Nanobody variants against Acinetobacter ThiS

The target was the thiamine biosynthesis protein ThiS from Acinetobacter.

Target sequence: MSEINIQIEAYGGVTRFLPAETIHLKVENPIQVEQVLNQLIKKHPQAEQAVSLCACAIGENIISRQNTIDLDCTLVLLSPVAGG

Starting nanobody, numbered sequentially along the chain: QVQLVESGGGLVQAGGSLRLSCAASGFTSSRVLMNWFRRAPGKEREFVAAIFGRKAITFYTDSVQGRFTISRDHAKNTVSLQMNSLRPEDTAVYYCAAAYPGGRDGAGYWGQGTRVTVSA

The two are predicted to dock like this:
Amino acid sequence: MSEINIQIEAYGGVTRFLPAETIHLKVENPIQVEQVLNQLIKKHPQAEQAVSLCACAIGENIISRQNTIDLDCTLVLLSPVAGG
Amino acid sequence: QVQLVESGGGLVQAGGSLRLSCAASGFTSSRVLMNWFRRAPGKEREFVAAIFGRKAITFYTDSVQGRFTISRDHAKNTVSLQMNSLRPEDTAVYYCAAAYPGGRDGAGYWGQGTRVTVSA
Repeated sequence: MSEINIQIEAYGGVTRFLPAETIHLKVENPIQVEQVLNQLIKKHPQAEQAVSLCACAIGENIISRQNTIDLDCTLVLLSPVAGG
Repeated sequence: QVQLVESGGGLVQAGGSLRLSCAASGFTSSRVLMNWFRRAPGKEREFVAAIFGRKAITFYTDSVQGRFTISRDHAKNTVSLQMNSLRPEDTAVYYCAAAYPGGRDGAGYWGQGTRVTVSA
């Protein structure tokens, strides 16, 4: 079974619940975006609600959680800046 | 150093329009999430709209969807919020905010705000 590396690049309020360092996940190839996010939440359970509300992108294209990833990439998580 | 300065606020009657602008400087990367937030009297700040990337991925809170449009002028380093069909409940101080990836507390850089008053 091959593996790929997914880099998580998070923006906005969700970053409060994730490490400051860039997150890398080794995942099976191919994998659905939703399954990548499930692995992220497993490592950082406190981020579950915030991650569930994020928009997802690869490159500069919005993607659905049902999309399949089959090569190394950066998965961008977009949430509003944490409000006061 | 990142600086954000909002402008364009004012008094407008319900049904009218305003265009807010956010002048941004000091950015070191084009990969930045730009946001508009607002705070109504007696309430907490709430998310309004955001824009990301060169292809302008945009997000809106439900209550402004279809009425507000966020846009960005990369040449002028400005982010705008076109607000149409304004209602009294849109009355708030509007804040521009910017976030880079991986920020520790989820915090971004914030402007000082611009006041919008929508009269009945």

All structures here were modelled, and every effect on binding is a prediction drawn from them, with nothing measured.

1. The first trial made the mutation A107F in CDR3 of the starting nanobody, which served as the initial reference. Ala107 had only grazed target Val81. Computed binding went up sharply. The new ring lay against target Gly12 and Pro80, and nanobody Asn35 gained a hydrogen bond to the Pro80 backbone, although hydrogen bonds to target Tyr11 and Ala10 were lost. Glycine and proline offer surfaces that suit a flat ring, which probably filled space that alanine had left empty. This variant became the reference.

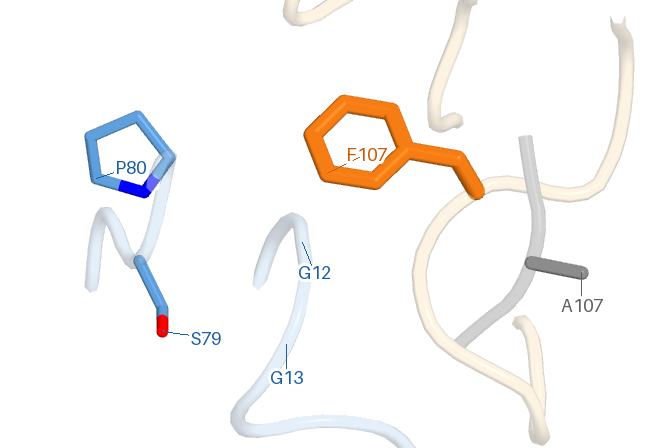
A107F beside target Gly12, Gly13, Ser79 and Pro80, with the old side chain in gray, the new one in orange and target residues in blue. Each close-up shows one of several predicted models, with close polar atoms joined by dashes; the text follows the consensus of the predictions, so the two can differ.

2. K55Y replaced a CDR2 lysine that rested against target Glu60 and hydrogen-bonded to it through its own backbone. The mutation was predicted to be neutral, and the reference stood. Tyrosine kept both interactions, which suggests that they depended little on the lysine's positive charge.

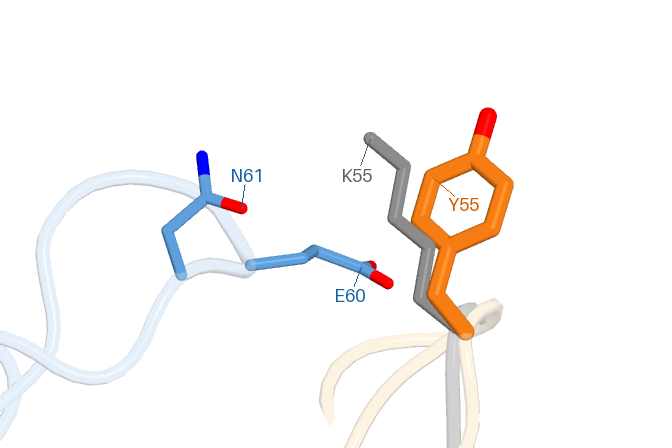
K55Y shown with target Glu60 and Asn61.

3. In CDR1, R31K altered the arginine that formed a salt bridge with target Glu9. Computed binding stayed about level, so Arg31 was retained. Lysine made the same salt bridge, and elsewhere nanobody Lys55 picked up a hydrogen bond to target Asn61. Either long, positively charged side chain seemed able to serve this acidic spot.

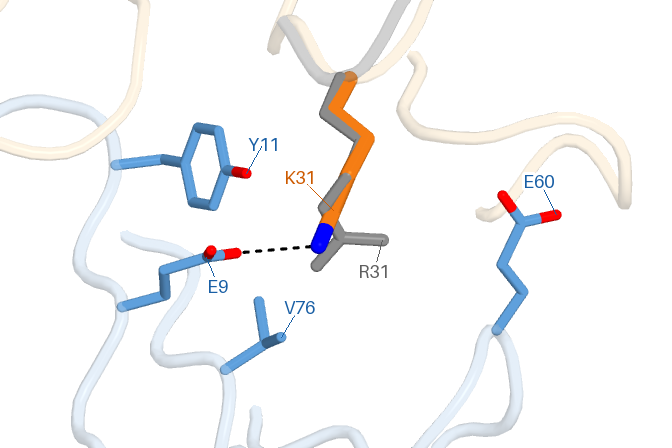
R31K near target Glu9, Tyr11, Glu60 and Val76.

4. F52R put arginine in place of the CDR2 phenylalanine that sat against target Tyr11, Val76 and Leu78. The result was a large predicted loss, and the mutation was dropped. The variant could not be placed reliably on the target, so its contacts were unknown. A likely cause was the cost of burying a charge against a largely nonpolar patch while removing the ring that had covered it.

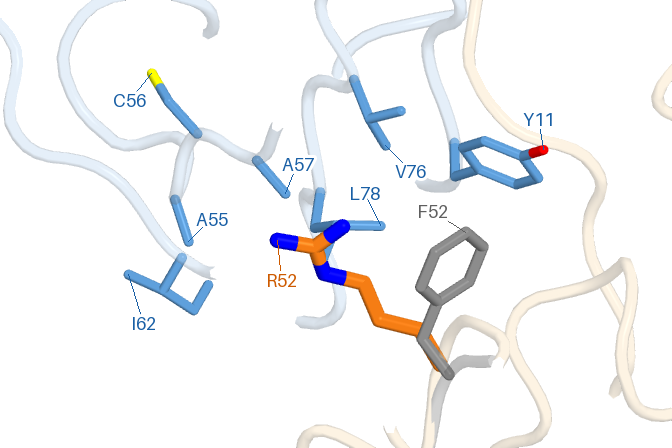
F52R, with the variant laid onto the reference pose, among target residues including Tyr11, Val76 and Leu78.

5. Pro101 in CDR3 lay against target Glu9 and Tyr11, and this trial introduced P101M. The variant was neither a better nor a poorer predicted binder, and proline stayed. Methionine touched the same target residues, so the rigid proline ring appeared dispensable, while a longer side chain found nothing further to engage.

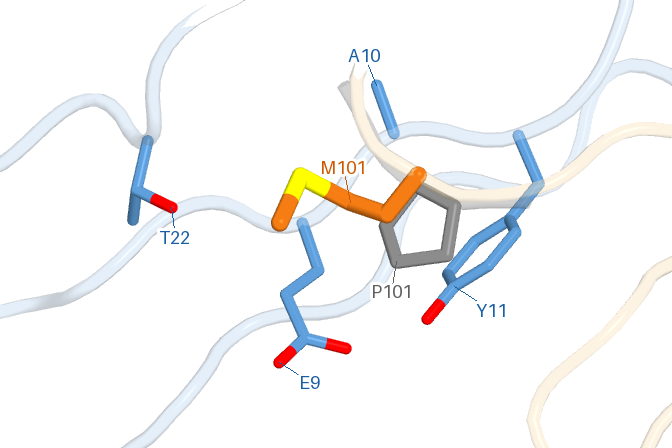
P101M alongside target Glu9, Ala10, Tyr11 and Thr22.

6. G102L added a side chain to a CDR3 glycine that made only faint contact with target Ala10 and Ala20. No clear predicted gain or loss followed, and the reference was unchanged. Leucine merely brushed Ala20, probably burying too little surface to matter. Hydrogen bonds from nanobody Arg31 to target Tyr11 and from nanobody Lys55 to target Asn61 appeared without shifting the outcome.

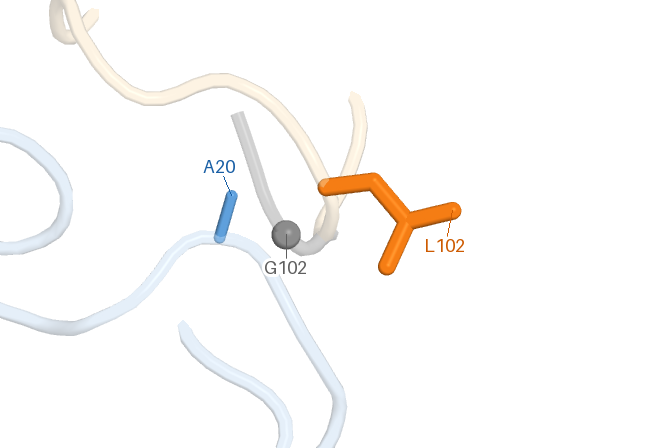
G102L shown with target Ala20.

7. F107L exchanged the CDR3 ring that covered target Gly12 and Pro80 for a branched aliphatic side chain. Computed binding went down, and Phe107 was kept. Leucine found no lasting contact with the target. Nanobody Asn35 also lost its hydrogen bond to the Pro80 backbone, and nanobody Arg104 came away from target Ala20. Hydrophobicity alone seemed insufficient here without the reach and flat face of the ring.

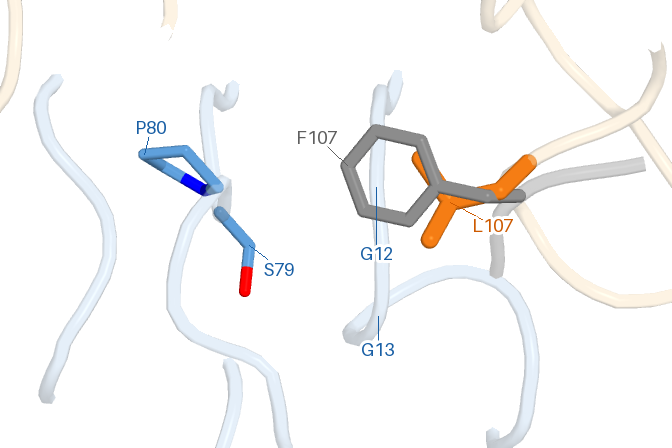
F107L next to target Gly12, Gly13, Ser79 and Pro80.

8. The mutation L33F enlarged a CDR1 leucine that was in contact with target Tyr11 and Pro80. It was predicted to be neutral and was not carried forward. Phenylalanine kept those partners and also reached target Leu78 and Ser79. However, nanobody Asn35 lost its hydrogen bond to Pro80, and nanobody Phe47 and Ile57 lost contact with target Val81 and Leu78, respectively. The larger residue may have gained its contacts at its neighbours' expense.

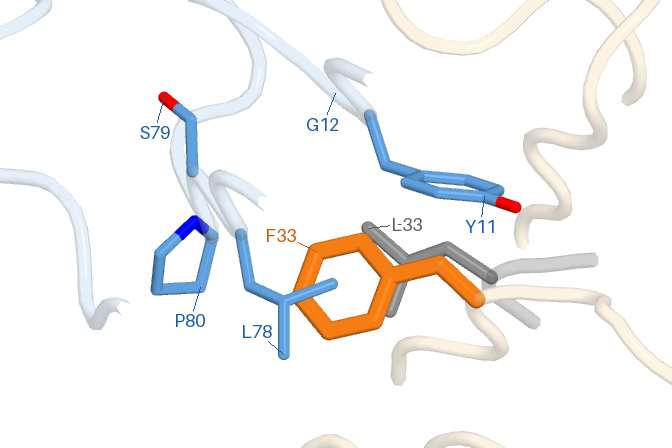
L33F among target Tyr11, Gly12, Leu78, Ser79 and Pro80.

9. R31N placed a shorter, uncharged residue at the CDR1 position that paired with target Glu9. This variant was a poorer predicted binder, so arginine remained. The salt bridge was gone, and asparagine only skimmed target Tyr11 and Glu60. Added packing around target Pro80 and Gly83 did not compensate. Since lysine had been tolerated, the position most likely needed a positive charge on a side chain long enough to reach Glu9.

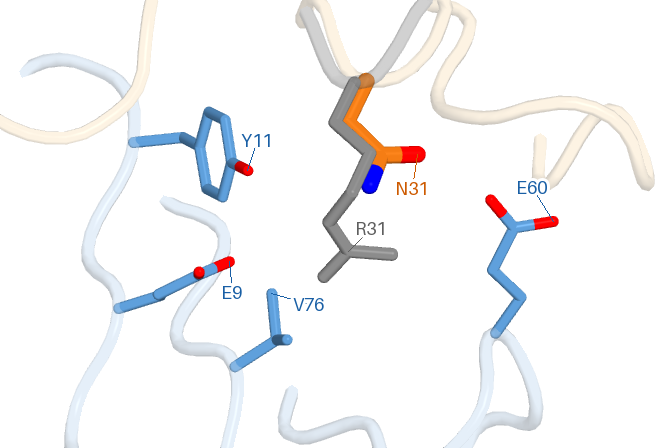
R31N near target Glu9, Tyr11, Glu60 and Val76.

10. F52W changed the CDR2 ring that rested on target Tyr11, Val76 and Leu78 to an indole. The trial gave a predicted gain. Tryptophan met the same target residues, and its broader face plausibly covered them more fully. Hydrogen bonds also formed between nanobody Lys55 and target Asn61 and between the backbones of nanobody Gly102 and target Ala10, while nanobody Ile57 left Leu78. The reference now carried Trp52 as well as Phe107.

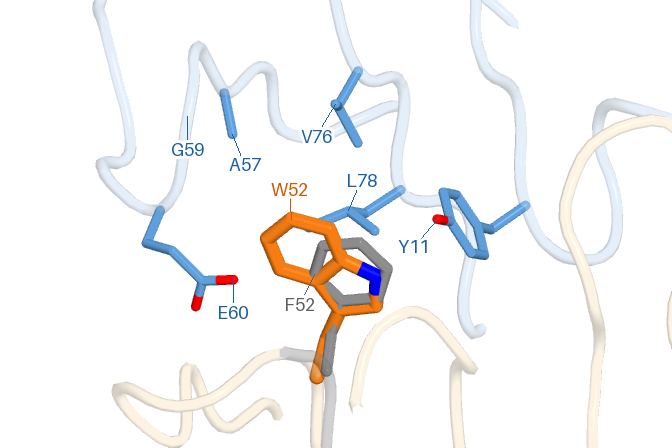
F52W with target residues including Tyr11, Glu60, Val76 and Leu78.

11. W52M substituted a flexible, nonpolar chain for the tryptophan lying on target Tyr11, Val76 and Leu78. Computed binding fell steeply, and Trp52 stayed. No dependable arrangement of the complex emerged from which to read contacts. Because methionine is uncharged, buried charge could not account for both this result and that of arginine. The series at this position pointed to a need for a broad aromatic surface.

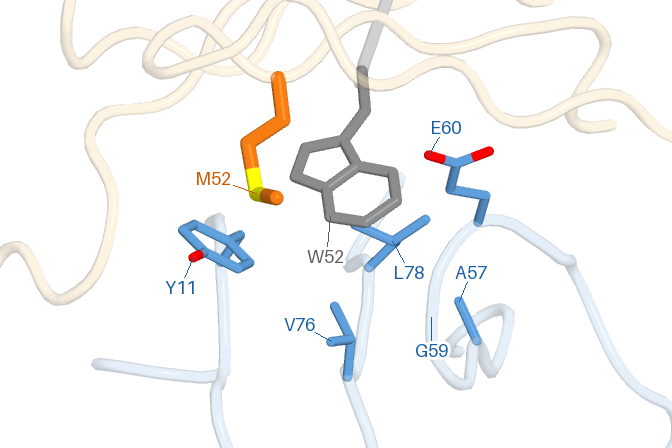
W52M with target residues including Tyr11, Ala57, Val76 and Leu78.

12. Ile57 in CDR2 leaned on target Ile62 before the mutation I57R. The change was predicted to be deleterious and was set aside. Arginine still touched Ile62 and added hydrogen bonds to target Asn61 and the backbone of target Glu60, but nanobody Phe107 lost its contact with target Pro80. Surface hydrogen bonds compete with water, and these may have been worth less than the nonpolar packing that was given up.

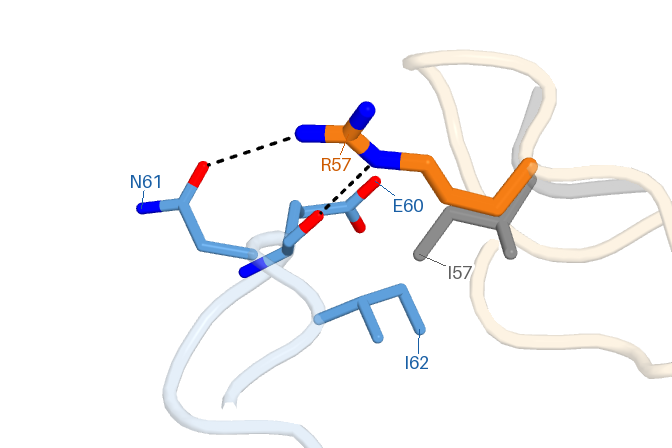
I57R beside target Glu60, Asn61 and Ile62.

13. L33V shortened the CDR1 leucine that touched target Tyr11 and Pro80. The variant was a far poorer predicted binder, and the reference held. Its position on the target was too uncertain to assign contacts. Valine branches close to the backbone and probably could not span the gap between Tyr11 and Pro80, as both leucine and phenylalanine had done.

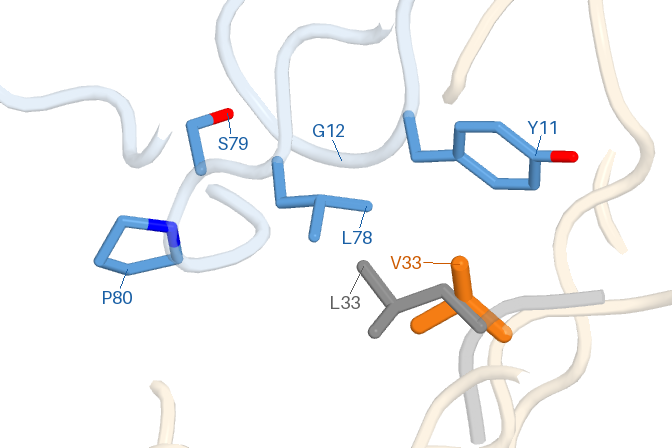
L33V among target Tyr11, Gly12, Leu78, Ser79 and Pro80.

14. A99S added a hydroxyl to a CDR3 alanine that lightly touched target Tyr11 and Gly12. Computed binding went up. Serine formed a hydrogen bond to the Gly12 backbone, likely satisfying a polar group with very little added bulk. Nanobody Trp52 and Ile57 gained contact with target Glu60 and Leu78, respectively, while the backbone bond between nanobody Gly102 and target Ala10 disappeared. Ser99 joined the reference.

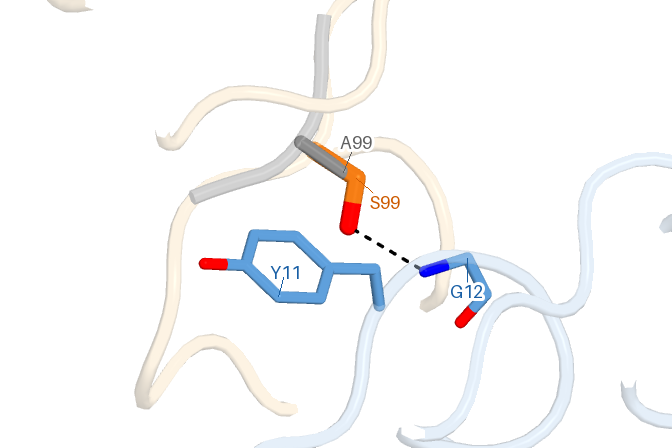
A99S next to target Tyr11 and Gly12.

15. In CDR1, V32Y replaced a valine that had only marginal contact with target Tyr11. There was a predicted loss, and Val32 was retained. Tyrosine engaged Tyr11 no more closely, and nanobody Ile57 slipped off target Leu78. The contacts did not clearly explain the result, though the bulkier residue may have disturbed the loop between nanobody Arg31 and Leu33.

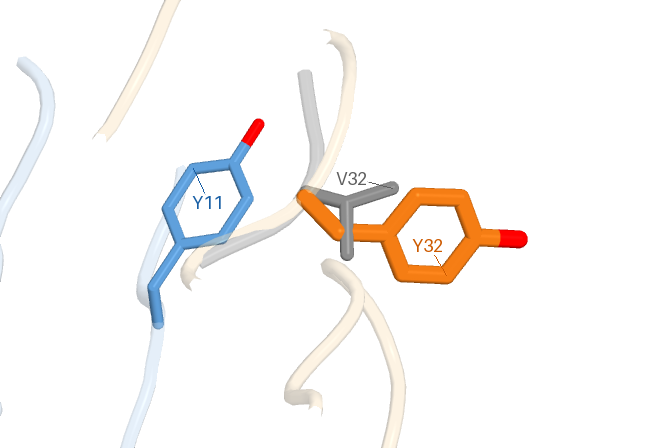
V32Y shown with target Tyr11.

16. Y100L changed a CDR3 tyrosine that just skirted target Ala10 and Tyr11. The mutation was predicted to be beneficial and was taken into the reference. Leucine itself hardly met Tyr11. The backbone of nanobody Arg31 gained a hydrogen bond to that residue, while nanobody Trp52 and Pro101 lost contact with target Glu60 and Glu9, respectively. These shifts offered no clear explanation, and the effect may have been indirect, through the shape of the loop.

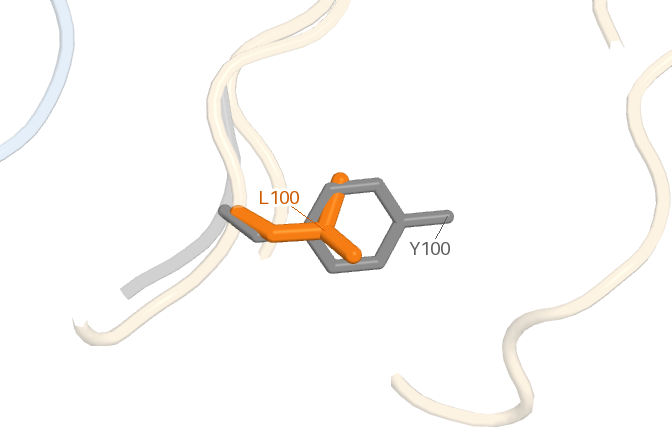
Y100L, with no target residue close enough to be drawn.

17. F107A restored the starting alanine at the CDR3 position where phenylalanine lay on target Gly12 and Pro80. Computed binding dropped sharply, and Phe107 was kept. Alanine had no persistent target contact, and nanobody Asn35 again lost its hydrogen bond to the Pro80 backbone. The ring apparently both filled this site and supported the neighbouring bond, roles that the other adopted mutations did not replace.

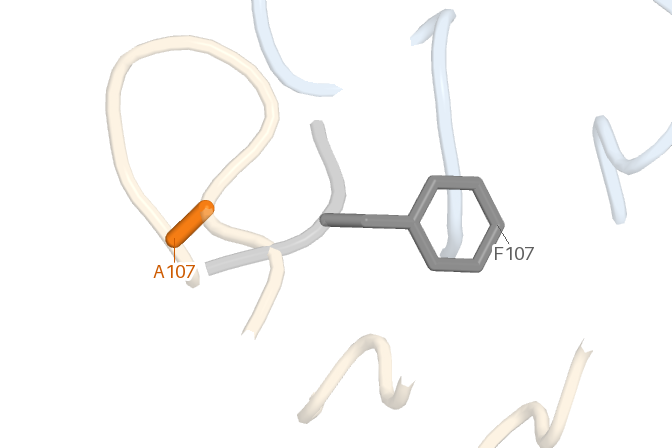
F107A, with the earlier nanobody laid onto the new pose and no target residue near enough to be drawn.

The best design was the reference established in trial 16, which combined F52W, A99S, Y100L and A107F. It was a far better predicted binder than the starting nanobody, and its interface was modelled with confidence.

Final sequence: QVQLVESGGGLVQAGGSLRLSCAASGFTSSRVLMNWFRRAPGKEREFVAAIWGRKAITFYTDSVQGRFTISRDHAKNTVSLQMNSLRPEDTAVYYCAASLPGGRDGFGYWGQGTRVTVSA

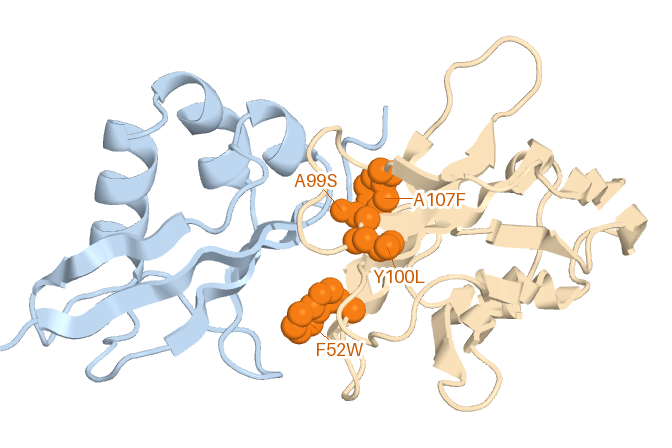
The whole final complex, with the target in pale blue, the nanobody in pale orange and the side chains that differ from the start as orange spheres.

Above all, the predictions favored aromatic side chains on two patches of ThiS. Target Tyr11, Val76 and Leu78 were best served by tryptophan at nanobody position 52, followed by phenylalanine. Target Gly12 and Pro80 called for phenylalanine at nanobody position 107. Between these patches, nanobody position 33 needed a hydrophobic residue with at least the reach of leucine. The favored polar residues were arginine or lysine at position 31, facing target Glu9, and serine at position 99, facing the backbone of target Gly12. Leucine was preferred to tyrosine at position 100, for reasons that remained unclear.

Other nanobody residues supported the final interface but were never varied. Asn35, Phe37 and Phe47 met the target's tail from Pro80 to Gly83, and nanobody Phe59 lay on target Ala55, Leu78 and Pro80. The backbones of nanobody Arg54, Arg104 and Gly106 bonded to target Glu60, Arg16 and Thr15, respectively. Nanobody positions 55, 101 and 102 each tolerated the one substitution tried, with no predicted gain.

The predictions argued against giving up the nanobody's ring at 52 or 107, even for another hydrophobic residue, and against shortening Leu33 or removing the charge at 31. They also disfavored tyrosine at 32 and arginine in place of Ile57, where extra hydrogen bonds came with lower computed binding.